Interviewer: The target is the cupin type-2 domain-containing protein from Candidatus Verstraetearchaeota.

Target sequence: MTKRVIDPKEARTFVPPLHYGCITRVLLEEANVGCKNLSMFRSEFEVGGRADPHTHPFEQAYYILKGRALVTIGNEEYKVKAGNALVFPPNVPHSIKNIGKTPLWLIAVNAPPK

Starting minibinder: NPLRLPSDEELREAIVEALKEAAKVGGFDLRGPITDEDVDFYLSIARYFGFPLDSREAVEAVLRLAQQ

Backbone model:
């Protein structure tokens, strides 16, 4: 029977390449809840944590749960904080850095999933 | 241009370094044998993000390097 609700303690964790001081939890994906049109991660960046410039072939949206970040999308810089939502279009270079003095937590939604 | 993207080789090296960081902070256990489940998970992540690790052998090699 496919689960519909995931306790974060059940989520597999990993550190994405080019991410430093960061742990990412795979909250929703086909393998655990059977979803086919999106996946959802939670990323936690310690103070000074960052993701250096990278791209991906899917659309990704962030929702900031807590903390503050400096985000670069293409040639534009943005300061974002808890409650902000943002989008990375496919294949657009981007980076993010925790510029606060507390942990940065965010939800990442990816569509389409692979 | 403020955003320079890494080459495939630089990205592969960054992947190994990221895995070593995760092991140090207790994000997952790399001290035991690498399992098929570990390889499957990281292969799916690599394919999804478009990383240059698109075979089981490539993923396994990176995981072994991260154990060192």
């Amino acid at each position: 029977m496919t689960k519909r609700v995931i306790d974060p303690k059940e989520a597999r964790t990993f550190v994405p390449p080019l991410h430093y001081g960061c742990i990412t939890r795979v909250l929703l994906e086909e393998a655990n809840v059977g979803c086919k049109n999106l996946s959802m991660f939670r990323s936690e960046f310690e103070v000074g944590g960052r993701a250096d410039p990278h791209t991906h072939p899917f659309e990704q949206a962030y929702y900031i749960l807590k903390g503050r970040a400096l985000v670069t999308i293409g040639n534009e810089e943005y300061k974002v904080k808890a409650g902000n939502a943002l989008v990375f279009p496919p294949n657009v270079p981007h980076s993010i850095k925790n510029i606060g003095k507390t942990p940065l937590w965010l939800i990442a939604v990816n569509a389409p999933p692979k | 241009n403020p955003l320079r993207l890494p080459s495939d080789e630089e990205l592969r090296e960054a992947i190994v370094e990221a895995l070593k960081e995760a092991a140090k902070v207790g994000g997952f256990d790399l001290r035991g044998p690498i399992t098929d489940e570990d390889v499957d998970f990281y292969l799916s992540i690599a394919r999804y993000f478009g990383f240059p690790l698109d075979s089981r052998e490539a993923v396994e090699a990176v995981l072994r390097l991260a154990q060192q």

Designer: Every structure and every effect on binding described here is computed by a prediction model, with nothing measured in a laboratory.

Interviewer: The first mutant changes the binder's arginine 47 to glutamine, tyrosine 48 to phenylalanine and phenylalanine 49 to valine. What do the original residues touch?

Designer: Arg47 has no lasting contact. Tyr48 hydrogen-bonds to target Ser39 and lies against Phe58, Asn110, Pro113 and Lys114, while Phe49 meets target Phe14, Phe41 and Phe58. The combination is predicted to be neutral, so the starting design remains the reference. The model cannot place this mutant reliably, which leaves the result unexplained.

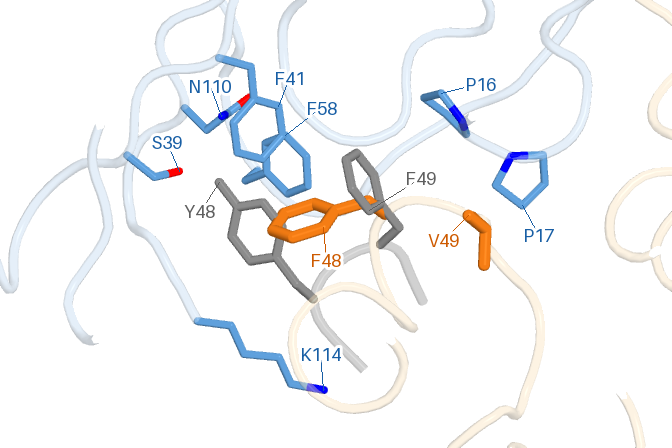
Tyrosine 48 to phenylalanine and phenylalanine 49 to valine, overlaid on the earlier pose near target Ser39, Phe41 and Phe58, with old side chains gray, new ones orange and target residues blue. Only one of the repeated predictions is pictured each time, with dashes for its possible hydrogen bonds; the description keeps to bonds found in a majority of the models.

Interviewer: What about alanine 14 to threonine with phenylalanine 41 to tyrosine?

Designer: Ala14 touches target Leu18, and the binder's Phe41 rests on target Arg12, Phe14 and Val26. This mutant is less likely to bind, by the model. Its pose is uncertain; an added hydroxyl may suit that largely greasy patch poorly, but either substitution could be responsible.

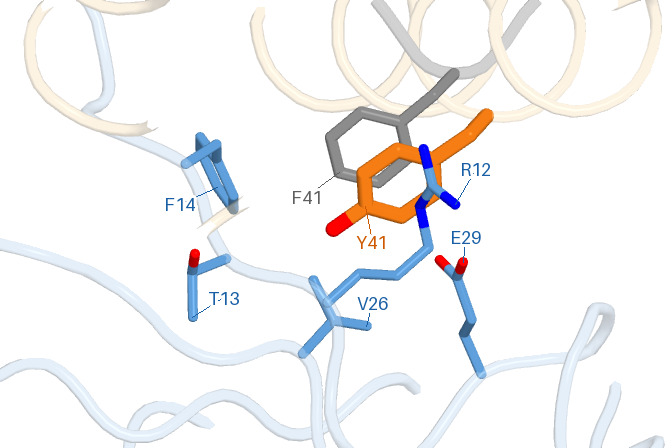
Phenylalanine 41 to tyrosine, near target Arg12, Phe14 and Val26.

Interviewer: And arginine 4 to methionine with phenylalanine 41 to isoleucine?

Designer: Arg4 only grazes target Pro53, and Phe41 sits as before. The pair is predicted to be deleterious, again without a dependable pose. Isoleucine stays hydrophobic, so the ring's broad, flat shape may matter too.

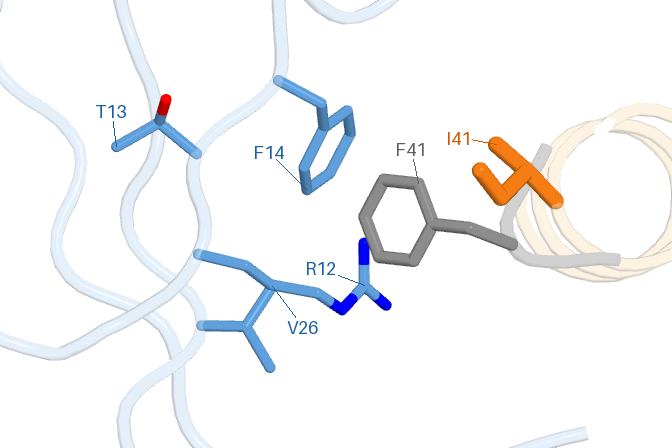
Phenylalanine 41 to isoleucine, beside target Arg12, Phe14 and Val26.

Interviewer: How does alanine 22 to glycine fare?

Designer: Ala22, in the first helix, leans on target Val15. Removing its methyl group is predicted to be beneficial, and this becomes the reference. Gly22 hardly reaches Val15, but the backbone of binder Gly27 gains a hydrogen bond to target Arg12, and Tyr48 trades target Phe58 and Asn110 for Glu29. Perhaps the smaller residue lets the binder settle differently.

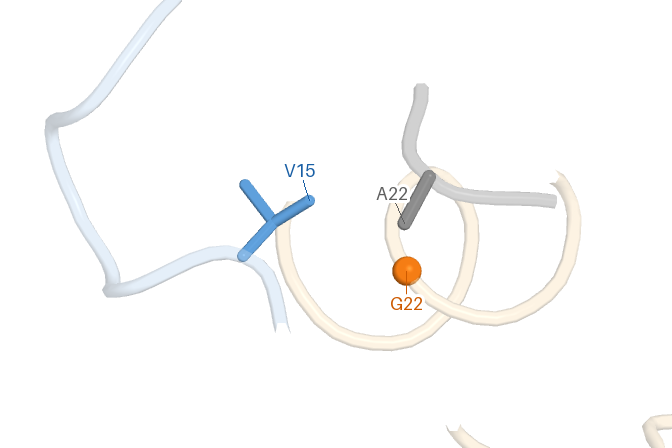
Alanine 22 to glycine, next to target Val15.

Interviewer: Next is glycine 27 to lysine with phenylalanine 51 to tryptophan.

Designer: Gly27 makes that loop hydrogen bond, and Phe51 touches target Pro17. The model rates the mutant less likely to bind. Trp51 still meets Pro17, but Lys27 lacks the hydrogen bond and approaches target Arg25, where like charges may repel.

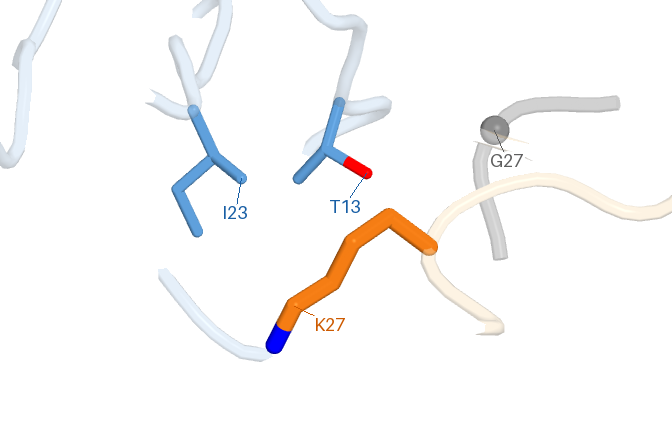
Glycine 27 to lysine near target Thr13 and Ile23, with the old binder overlaid on the new pose.

Interviewer: What happens with arginine 4 to tryptophan and phenylalanine 41 to glutamine?

Designer: Arg4 skims target Pro53, while Phe41 covers target Arg12, Phe14 and Val26. The predicted effect is deleterious, and no trustworthy pose emerges. Tyrosine, isoleucine and glutamine at 41 all appear in poorer mutants, suggesting a preference for phenylalanine, though none is tested alone.

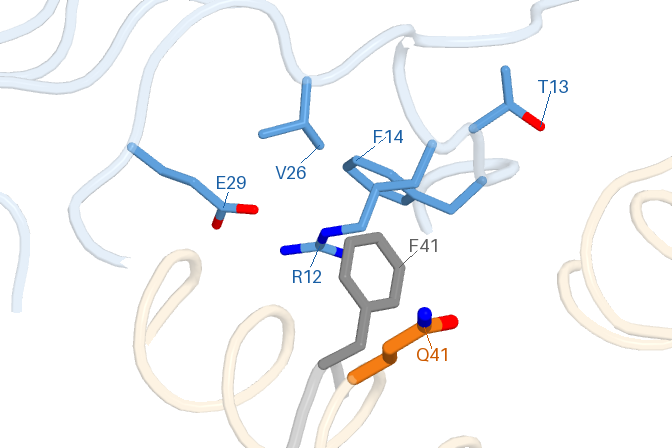
Phenylalanine 41 to glutamine, near target Arg12, Phe14 and Val26.

Interviewer: Take glutamate 21 to methionine, glycine 27 to tryptophan and glycine 50 to isoleucine.

Designer: Glu21 contacts target Val15, Gly27 bonds to Arg12, and Gly50 brushes Pro57. This mutant is far less likely to bind, by the model. Its placement is unresolved, but bulky replacements for loop glycines could crowd the interface or strain the backbone.

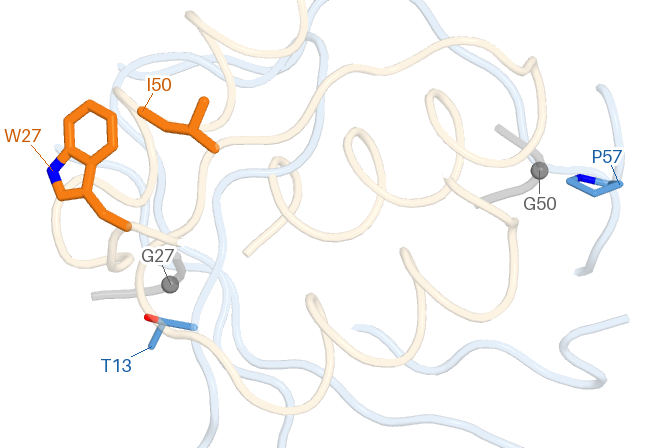
Glycine 27 to tryptophan and glycine 50 to isoleucine, overlaid on the earlier pose near target Thr13 and Pro57.

Interviewer: What of glycine 27 to alanine, tyrosine 48 to methionine and phenylalanine 49 to methionine?

Designer: Gly27 bonds to target Arg12, Tyr48 now lies against Glu29 and Ser39, and Phe49 against Phe14, Phe41 and His56. Together the substitutions are predicted to be beneficial and are carried forward. Ala27 hydrogen-bonds through its backbone to target Thr13 and nestles against Thr13 and Phe14. Both methionines reach target Phe41. Flexible chains may fit this aromatic surface better than rigid rings, although the credit cannot be divided.

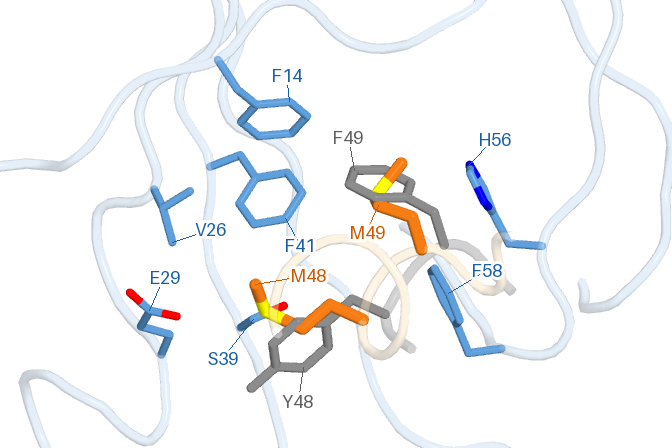
Tyrosine 48 and phenylalanine 49 to methionine, around target Phe14, Ser39, Phe41 and His56.

Interviewer: And isoleucine 15 to histidine with serine 44 to arginine?

Designer: Ile15 rests on target Pro17, and Ser44 hydrogen-bonds to Glu29. Binding becomes more likely, by the model, so both join the reference. His15 keeps the proline contact, while Arg44 forms a salt bridge with Glu29 and reaches Ala31. That charge pairing is a plausible contributor. Binder Arg47 also picks up target Lys114, though Ala27 loses its hydrogen bond.

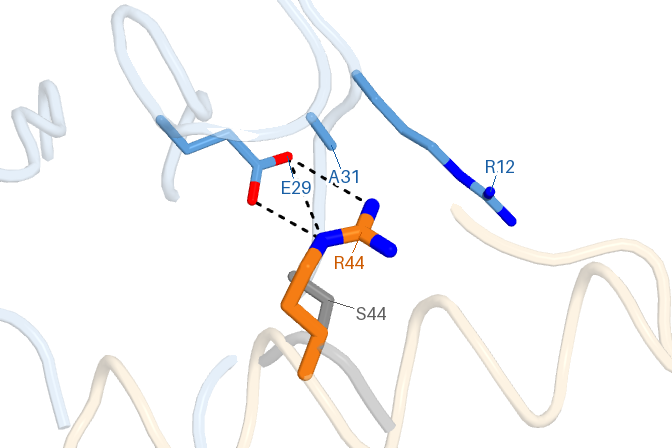
Serine 44 to arginine, with target Arg12, Glu29 and Ala31.

Interviewer: How about lysine 24 to arginine and isoleucine 45 to valine?

Designer: Lys24 has no consistent partner, whereas Ile45 touches target Phe14, Val26 and Phe41. The prediction is beneficial, and both are kept. Arg24 remains unengaged and Val45 touches only Phe14, but Ala27 regains its bond to target Thr13 and its contact with Phe14. A shorter side chain at 45 may let that loop seat more closely.

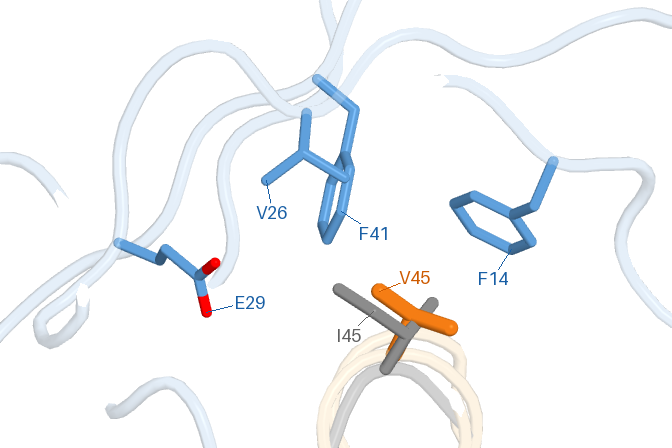
Isoleucine 45 to valine, near target Phe14, Val26 and Phe41.

Interviewer: Consider proline 6 to arginine with histidine 15 to asparagine.

Designer: Pro6 lies on target Leu18, and His15 on Pro17. These substitutions are predicted to be deleterious. Both contacts survive and the first helix gains target Tyr20, but binder Arg47 loses Lys114, Phe51 loses Leu18, and Met48 loses a backbone hydrogen bond to Asn110. The original rings may help hold the binder in position.

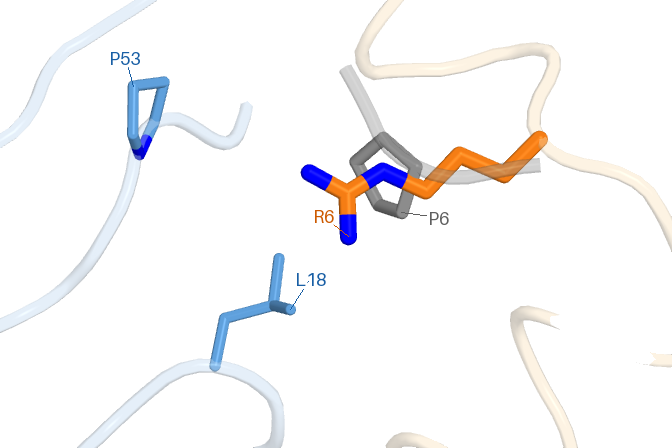
Proline 6 to arginine, beside target Leu18 and Pro53.

Interviewer: What does alanine 14 to serine with glutamate 17 to aspartate do?

Designer: Ala14 contacts target Leu18, and Glu17 just reaches Tyr20. The mutant is more likely to bind, by the model, and becomes the reference. Ser14 touches both Pro17 and Leu18, while Asp17 has no steady partner. Binder Ala27 adds target Ile23, and binder Glu37 forms a salt bridge with Arg12, so the benefit may come from a shift across the interface.

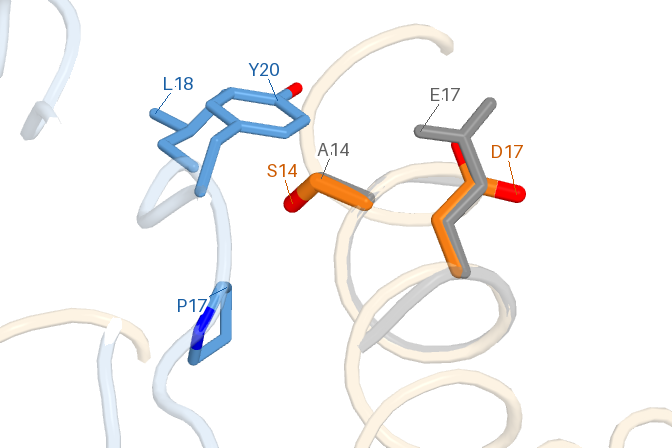
Alanine 14 to serine and glutamate 17 to aspartate, near target Pro17, Leu18 and Tyr20.

Interviewer: Then leucine 3 to tryptophan with glutamate 13 to aspartate?

Designer: Leu3 tucks among target Pro53, Thr72, Pro93 and His94, while Glu13 makes no regular contact. The model finds binding less likely. Asp13 is also unengaged, and Trp3 retains only the prolines, suggesting its ring is too large to sit where leucine does.

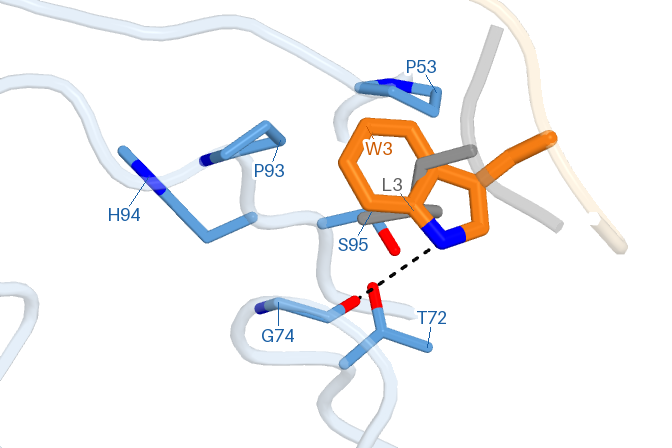
Leucine 3 to tryptophan, among target Pro53, Thr72, Pro93 and His94.

Interviewer: And leucine 11 to arginine?

Designer: Leu11 by now scarcely touches target Leu18. The substitution is predicted to be neutral, and the reference stands. Arg11 finds no lasting partner, so probably little is lost or gained.

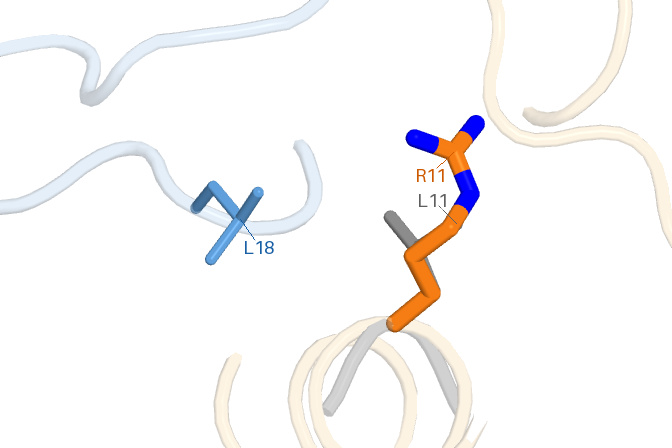
Leucine 11 to arginine, near target Leu18.

Interviewer: What about histidine 15 to isoleucine, valine 45 to isoleucine and methionine 49 to phenylalanine?

Designer: His15 meets target Pro17, Val45 meets Phe14, and Met49 spans Phe14, Pro16 and Phe41. Restoring these starting residues is predicted to be strongly deleterious. Ile15 and Ile45 keep the same partners, but Phe49 leaves Phe14 and Pro16, lying against target Phe41 and Phe58. Despite some new contacts elsewhere, binder Ser14 loses Pro17, Ala27 loses Ile23 and Arg47 loses Lys114. Added bulk in the second helix may displace the binder.

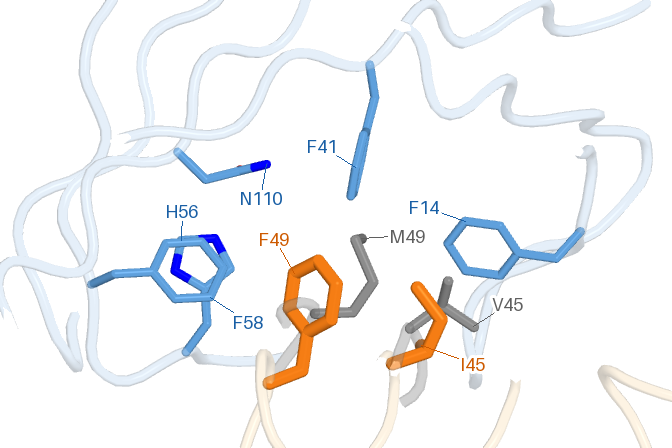
Methionine 49 to phenylalanine and valine 45 to isoleucine near target Phe14, Phe41 and Phe58, with the old binder overlaid on the new pose.

Interviewer: How does alanine 27 to leucine with glutamate 37 to glutamine turn out?

Designer: Ala27 bonds to target Thr13 and touches Phe14 and Ile23, while Glu37 pairs with Arg12. This mutant is less likely to bind, by the model. Leu27 lies on Thr13 and Phe14 without the hydrogen bond, and Gln37 has no stable contact. Binder Asp38 also loses its salt bridge to Arg12, which now sits near binder Arg44. Crowding and poorer charge matching could both contribute.

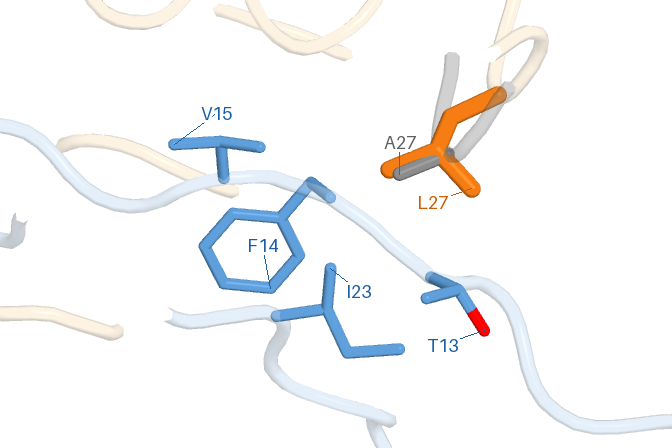
Alanine 27 to leucine, near target Thr13, Phe14 and Ile23.

Interviewer: Which design is best overall?

Designer: The reference established by alanine 14 to serine and glutamate 17 to aspartate. It is far more likely to bind than the starting design, by the model, and its interface is predicted with confidence.

Final sequence: NPLRLPSDEELRESHVDALKEGARVGAFDLRGPITDEDVDFYLRVARMMGFPLDSREAVEAVLRLAQQ

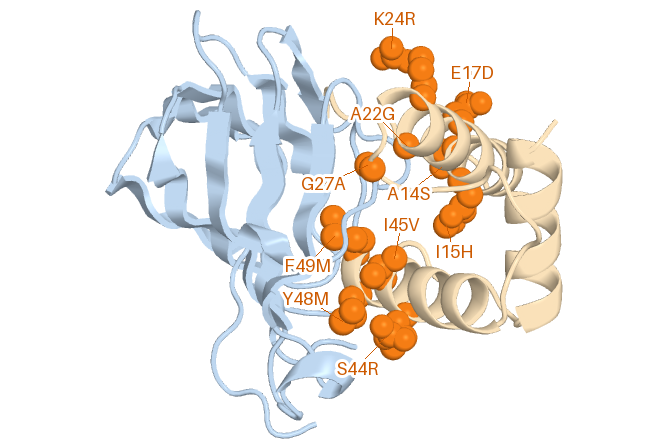
The final complex, with the target pale blue, the binder pale orange and side chains that differ from the start as orange spheres.

Interviewer: What does this target want from a binder?

Designer: The predictions favor hydrophobic cover for target Phe14, Val26 and Phe41, supplied by the binder's aromatic Phe41, compact Val45 and flexible Met48 and Met49. Binder Leu3 and Leu5 fit around target Pro53 and Pro93, while Pro6, Ser14, His15 and Phe51 enclose target Pro17 and Leu18. Acidic residues at binder positions 37 and 38 complement target Arg12, and arginine at 44 complements Glu29. Small residues are favored at 22 and at 27, whose backbone bonds to target Thr13.

The predictions argue against bulk or positive charge at 27, tryptophan at 3, replacing the binder's Phe41, and restoring the larger residues at 45 and 49. Most of these preferences come from combined substitutions, so each is tentative on its own.